The starting design is a 74-residue helical minibinder directed at a DUF4440 domain-containing protein from Actinomycetota.

Target sequence: MEWEELLELEHRGWRSLCDGTGADFYGRLMTENGVMVLAHGHVFHRQNVIDSLSEAPPWRTYEITEERIIPLSESSAVLVYRGRAYREGADPVFTALMSSVYVRRGTEWALAVYQQTPVLEAVT

Starting design: SPFDRELVTEKDYERGRKAVAEMMERNPEMKKFLKENPEAYEELLFLVAYFGGNPLIARAQWLEVKEEYRRKKQ

Here is the predicted structure of the unmutated complex.
């Protein structure tokens, strides 16, 4: 089972949030019944995500660290990691522990659940 | 509000102001509404700053603030 593709998909997702193409990317990646469980305490279905990203200001850049794959079946896995988002400056403006649940649909992975658990990081 | 305002620093507000300004430039209705409703602007600024201008949620936060402050004026 090759899990490197899931980490690459997660990176592509973050890059789409940096270059303003997130609505297209997540609109294609998410399953029809997929959800995002977001830091502001709401659950967004696929169309909510597409609408929300349409005019959103992008991040400047991002970082993925502490990644871990939890296989659930031959055709499903959870990617858990720490995500950091940046605007101007050296400190992240948003940090979250992330869970992305991927399911295999034919020859491609799709995103069934995307969860942000926001955290605060100490400034050093 | 369930969000602790004490967690938002002046640096967060500075970055939040830039993010809200970008949103307003992309959305003339939003720009007009927030200029006419400074209390709505301050609430949106707090929410955006709290989440770093998160692209997944910032537009939804604007829509919630718009509806809240439309209701308050009625």
């Amino acid at each position: 089972m090759e899990w490197e593709e899931l980490l690459e998909l997660e990176h592509r997702g973050w890059r789409s949030l940096c270059d303003g193409t997130g609505a297209d990317f997540y609109g294609r990646l998410m399953t029809e019944n997929g959800v995002m469980v977001l830091a502001h305490g709401h659950v967004f279905h696929r169309q909510n995500v597409i609408d929300s990203l349409s005019e959103a200001p992008p991040w400047r850049t991002y970082e993925i660290t502490e990644e871990r794959i939890i296989p659930l079946s031959e055709s499903s896995a959870v990617l858990v990691y720490r995500g950091r988002a940046y605007r101007e400056g050296a400190d992240p403006v948003f940090t979250a522990l992330m869970s992305s649940v991927y399911v295999r649909r034919g020859t491609e992975w799709a995103l069934a659940v995307y969860q942000q658990t926001p955290v605060l990081e100490a400034v050093t | 509000s369930p969000f602790d305002r004490e967690l938002v620093t002046e640096k967060d507000y500075e970055r939040g102001r830039k993010a809200v300004a970008e949103m307003m430039e992309r959305n003339p209705e939003m720009k007009k509404f927030l200029k006419e409703n400074p209390e709505a602007y301050e609430e949106l600024l707090f929410l955006v700053a709290y989440f770093g201008g998160n692209p997944l949620i910032a537009r939804a936060q604007w829509l919630e603030v718009k509806e809240e402050y439309r209701r308050k004026k009625q």

All structures and binding outcomes described here are computed predictions, and none comes from an assay.

The binder meets the target mainly through the loop between helices 3 and 4. The backbones of binder Gly52 and Gly53 hydrogen-bond to target Arg87, and binder Asn54 to target Gln116. Binder Pro55 rests on target Pro58 and Trp59, while binder Leu56 and Ile57 cover a largely nonpolar patch around target Leu38. The flanking helices, helix 1 and binder Leu7 supply the surrounding contacts. Each variant is compared with the template, the best design up to that point.

## Variant 1: positions 23 and 56

The predicted outcome of Met23→Phe/Leu56→Met for target engagement is a loss. Binder Met23 originally touches target Pro57, and binder Leu56 sits among target Leu17, Met36, Leu38, Leu53 and Tyr114. Flexible methionine may fill that site less well than leucine, but the variant cannot be placed reliably, and neither change is tested alone.

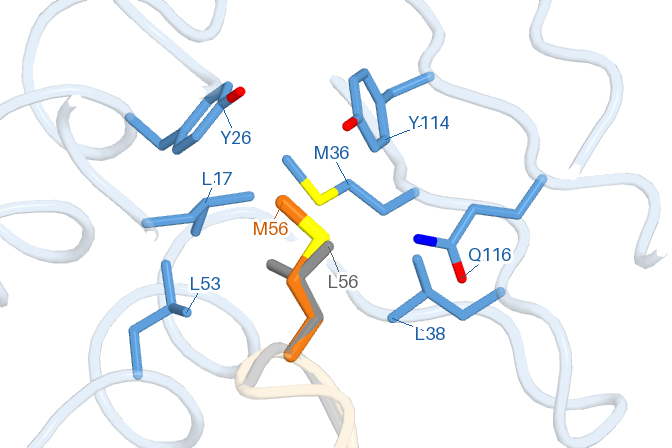
Leu56→Met near target Leu17, Met36, Leu38 and Tyr114, with the old side chain gray, the new one orange and target residues blue. Throughout, dashed lines are the polar contacts of just the one model drawn; some don't hold up in repeat predictions, and the text doesn't count them.

## Variant 2: positions 3 and 19

For Phe3→Tyr/Ala19→Val, we expect binding to be far stronger than the template's. Both original residues only graze the target. Tyrosine adds a hydroxyl and hydrogen-bonds to the backbone of target His40, while the larger valine reaches from helix 1 to target Pro57 and Arg87. Either could account for the gain, and both are carried forward.

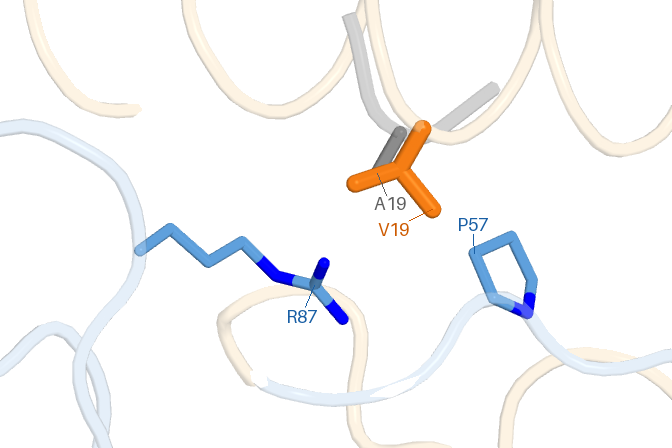
Ala19→Val beside target Pro57 and Arg87.

## Variant 3: positions 50 and 51

Versus the template, Tyr50→Ile/Phe51→Arg is predicted to bind worse. Binder position 50 gives up a faint contact with target Leu120. Arginine hydrogen-bonds to the backbone of target Ala39 and reaches Phe94 and Pro118, but lacks the phenylalanine's packing against target His40. Binder Tyr3 and Arg26 also lose hydrogen bonds to the target backbone, so the new contacts may not repay those displaced.

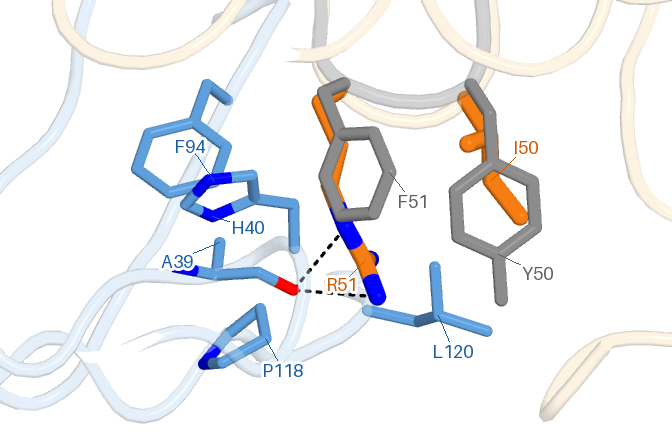
Tyr50→Ile/Phe51→Arg with target Ala39, His40, Phe94, Pro118 and Leu120.

## Variant 4: position 15

Introduced into the binder, Arg15→Ala improves the computed affinity. Arginine in helix 1 lies against target Val93, which alanine hardly reaches, so the contacts do not explain the gain. Possibly a long, charged side chain is costly beside this nonpolar residue. The change joins the template.

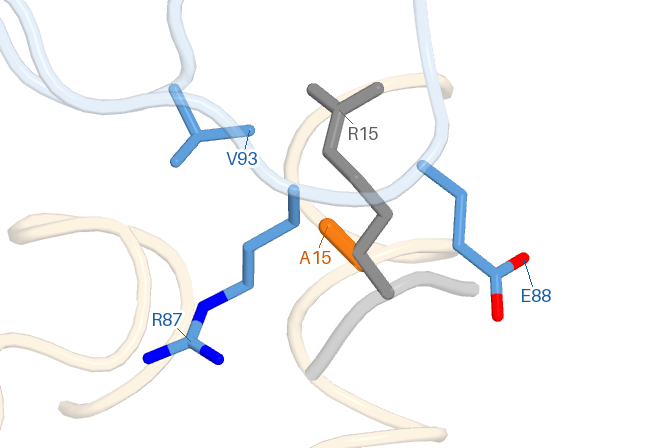
Arg15→Ala near target Arg87, Glu88 and Val93.

## Variant 5: position 52

The modelled outcome of Gly52→Phe is a large loss of engagement. The backbone hydrogen bond to target Arg87 persists and the ring meets target Val93 and Phe94, but binder Leu7, Lys11 and Glu22 lose their contacts. Glycine permits backbone angles that other residues disfavor, so a side chain here may strain the loop or shift the binder.

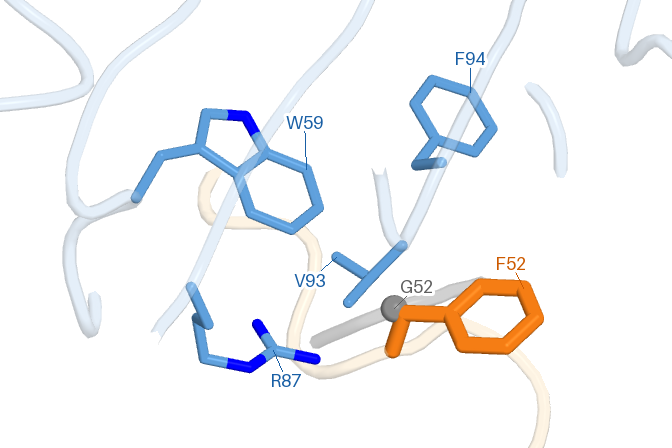
Gly52→Phe with target Trp59, Arg87, Val93 and Phe94.

## Variant 6: positions 54 and 64

For Asn54→Asp/Glu64→Met, we expect binding on par with the template's. Aspartate, similar in shape to asparagine, keeps both the packing against target Trp59 and the hydrogen bond to target Gln116. In helix 4, methionine forfeits only a marginal contact with target His42. Neither change is retained.

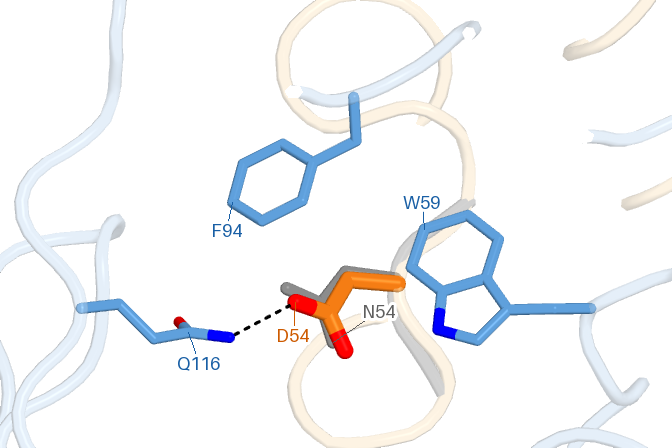
Asn54→Asp with target Trp59, Phe94 and Gln116.

## Variant 7: position 7

Against the template, Leu7→Trp is predicted to bind worse. Leucine in this binder loop contacts target Leu120; tryptophan extends to target Glu121 and Ala122 as well, and binder Thr9 meets target Val123. The broader contact offers no clear reason for the decline.

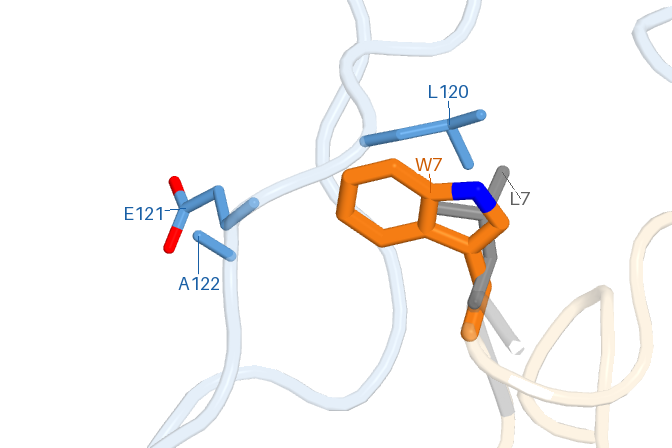
Leu7→Trp beside target Leu120, Glu121 and Ala122.

## Variant 8: position 57

In the binder's central loop, Ile57→Leu severely compromises the computed affinity. Isoleucine fits against target Leu38, Ala39 and His40, whereas leucine misses Ala39. Because the two are alike in size and hydrophobicity, the result suggests that this site needs isoleucine's branching close to the backbone.

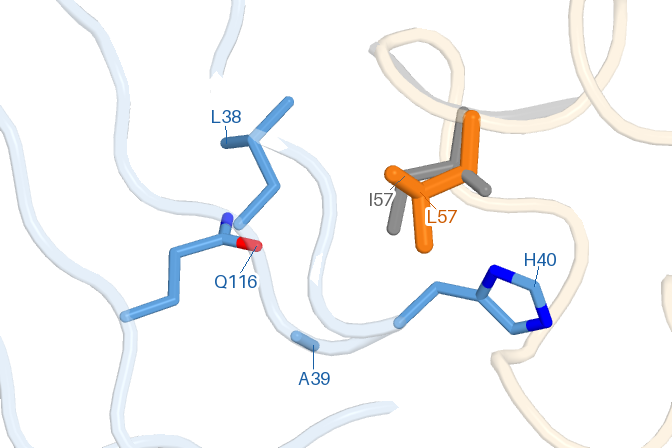
Ile57→Leu with target Leu38, Ala39 and His40.

## Variant 9: positions 22 and 54

The predicted effect of Glu22→Ile/Asn54→Arg on engagement is a large loss. In the template, binder Glu22 touches target Pro57, and binder Asn54 engages target Trp59 and Gln116. No dependable bound arrangement emerges for the variant. Arginine may be too long for a site that accepts asparagine or aspartate, although Glu22→Ile could also contribute.

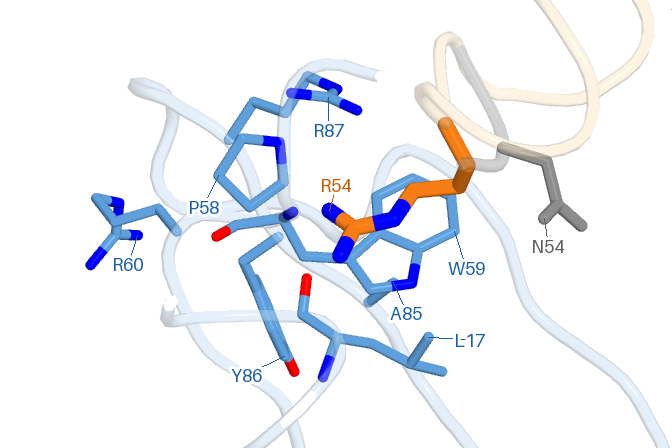
Asn54→Arg, overlaid on the template's pose, near target Pro58, Trp59 and Arg87.

## Variant 10: position 57

For Ile57→Asn, we expect binding to be far weaker than the template's. Asparagine stays against target His40 but loses Leu38 and Ala39. A polar amide is probably a poor partner for these nonpolar residues, and as with leucine, the decline accompanies a lost contact with target Ala39.

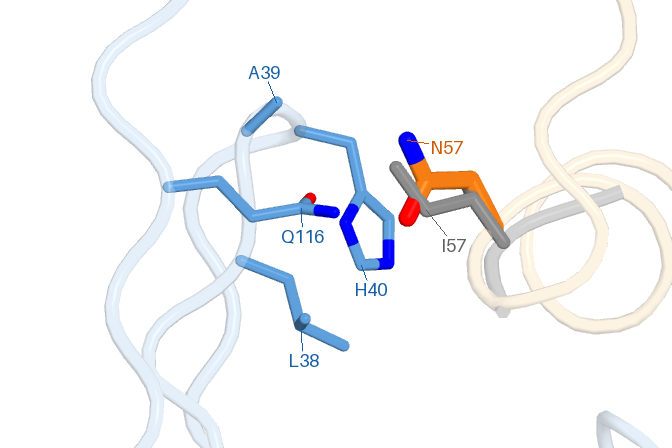
Ile57→Asn with target Leu38, Ala39 and His40.

## Variant 11: position 55

Versus the template, Pro55→Leu is modelled to bind far worse. Proline nests against target Pro58 and Trp59, whereas the leucine variant has no reliable placement. Proline's ring plausibly both fits this surface and holds the binder loop in shape.

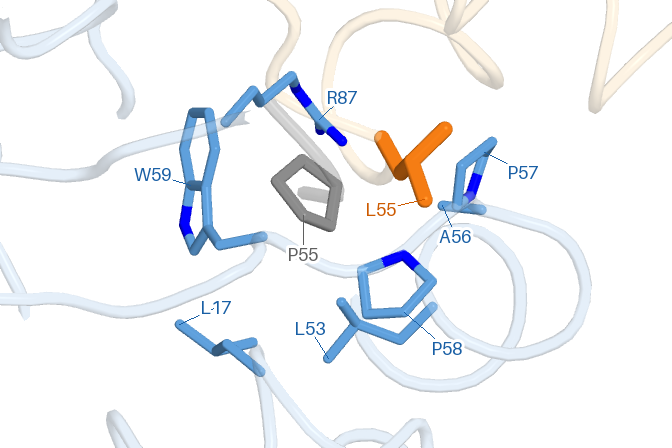
Pro55→Leu, overlaid on the template's pose, near target Pro57, Pro58 and Trp59.

## Variant 12: positions 11 and 60

Introduced together, Lys11→Asn/Ala60→Asp give an improved predicted affinity. Binder position 11 surrenders its salt bridge to target Asp91. In helix 4, aspartate keeps alanine's contact with target Phe44 and adds hydrogen bonds to target His40 and His42. Pairing a carboxylate with these histidines may outweigh the lost bridge, though neither change is isolated. Both enter the template.

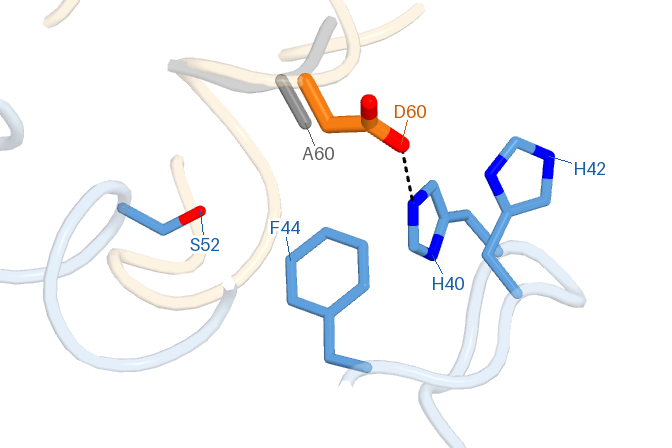
Ala60→Asp with target His40, His42 and Phe44.

## Variant 13: position 3

The computed outcome of Tyr3→Leu is essentially unchanged engagement. In the current template, tyrosine only brushes target His40, and leucine makes no lasting contact, so there appears to be little to lose. Tyrosine stays.

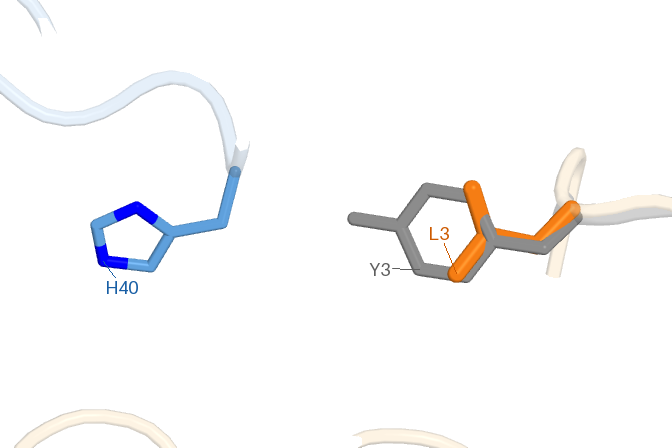
Tyr3→Leu near target His40.

## Variant 14: positions 12 and 52

For Asp12→Ala/Gly52→Asp, we expect much weaker binding than the template's. Alanine drops a slight contact with target Val93. The new aspartate meets target Trp59, Val93 and Phe94 but loses the backbone hydrogen bond to target Arg87. Charge is probably unwelcome among these nonpolar groups, and the result with Gly52→Phe suggests that added bulk may itself be a problem.

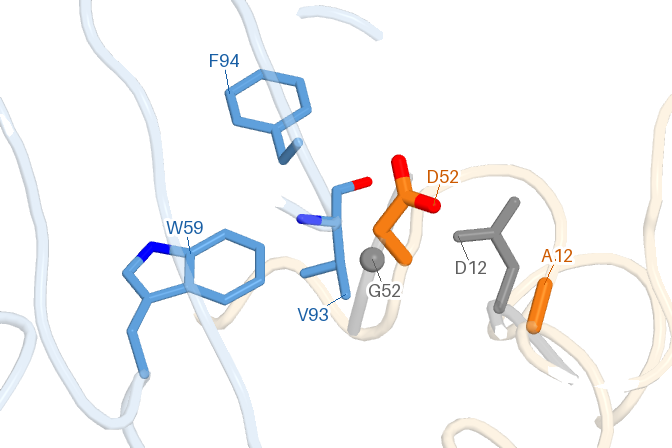
Asp12→Ala/Gly52→Asp with target Trp59, Val93 and Phe94.

## Variant 15: positions 7 and 9

Relative to the template, Leu7→Tyr/Thr9→Trp is predicted to bind worse. Tyrosine keeps leucine's contact with target Leu120 but not Ala122. Tryptophan reaches target Val123 where threonine has no stable partner, while binder Lys18 and Met23 lose their contacts. As with Leu7→Trp, aromatic bulk in this loop seems unhelpful, though the two changes cannot be separated.

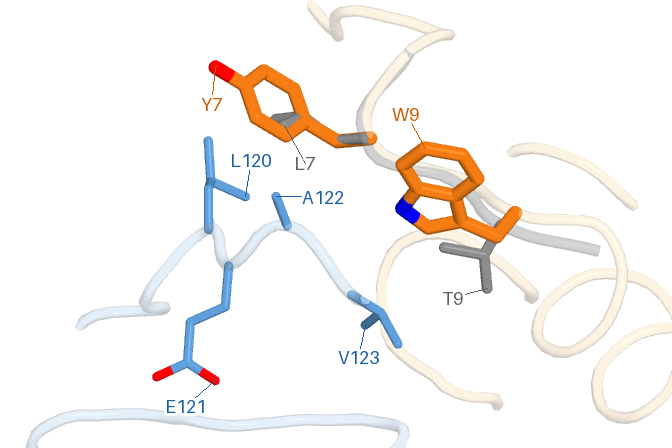
Leu7→Tyr/Thr9→Trp along target Leu120 to Val123.

## Variant 16: position 12

Introduced into helix 1, Asp12→Glu roughly conserves the modelled affinity. The longer side chain settles against target Val93, which aspartate only skims, and binder Glu6 and Leu56 gain backbone hydrogen bonds. Lost contacts at binder Lys18 and Met23 may offset these gains. The change is not kept.

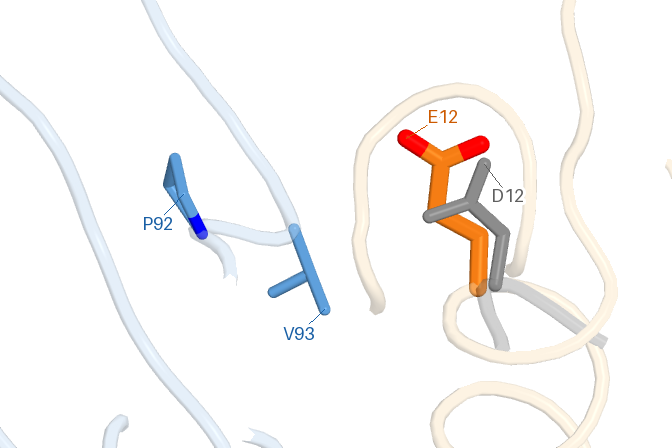
Asp12→Glu beside target Pro92 and Val93.

## The resulting design and the target's preferences

The best design carries Phe3→Tyr/Lys11→Asn/Arg15→Ala/Ala19→Val/Ala60→Asp. It is predicted to bind far better than the start, and its interface is modelled with confidence.

Final design: SPYDRELVTENDYEAGRKVVAEMMERNPEMKKFLKENPEAYEELLFLVAYFGGNPLIARDQWLEVKEEYRRKKQ

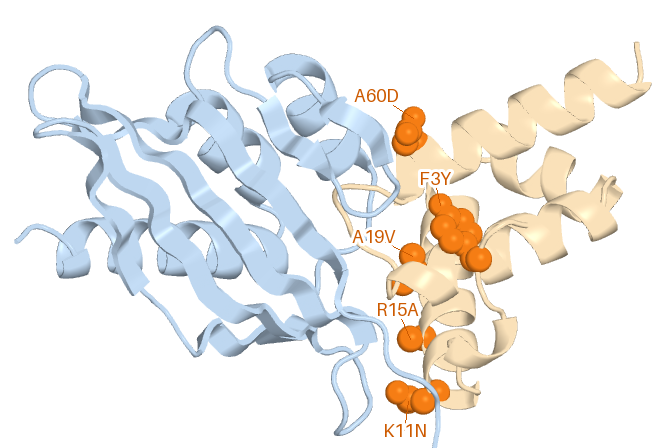
The whole final complex, with the target pale blue, the binder pale orange and side chains that differ from the start as orange spheres.

The predictions favor a closely fitted central loop in the binder. Gly52 and Gly53 present their backbones to target Arg87, a short polar residue at binder position 54 (asparagine or aspartate) bonds to target Gln116, and binder Pro55 rests on target Pro58 and Trp59. Binder Leu56 and Ile57 cover the patch around target Leu38, where isoleucine's exact shape appears to matter.

Around this loop, the favored binder has small nonpolar residues at positions 15 and 19, near target Arg87 and Pro57, keeps phenylalanine at 51, and offers aspartate at 60 to target His40 and His42. The evidence for positions 19, 51, 54, 56 and 60 comes only from paired changes. Binder positions 3, 12 and 64 appear more permissive.

The predictions disfavor bulk or charge at binder position 52, leucine at 55, leucine or asparagine at 57, large aromatics at 7 and, less certainly, arginine at 54. Added contacts alone do not reliably improve predicted binding, so preserving the loop's fit comes first.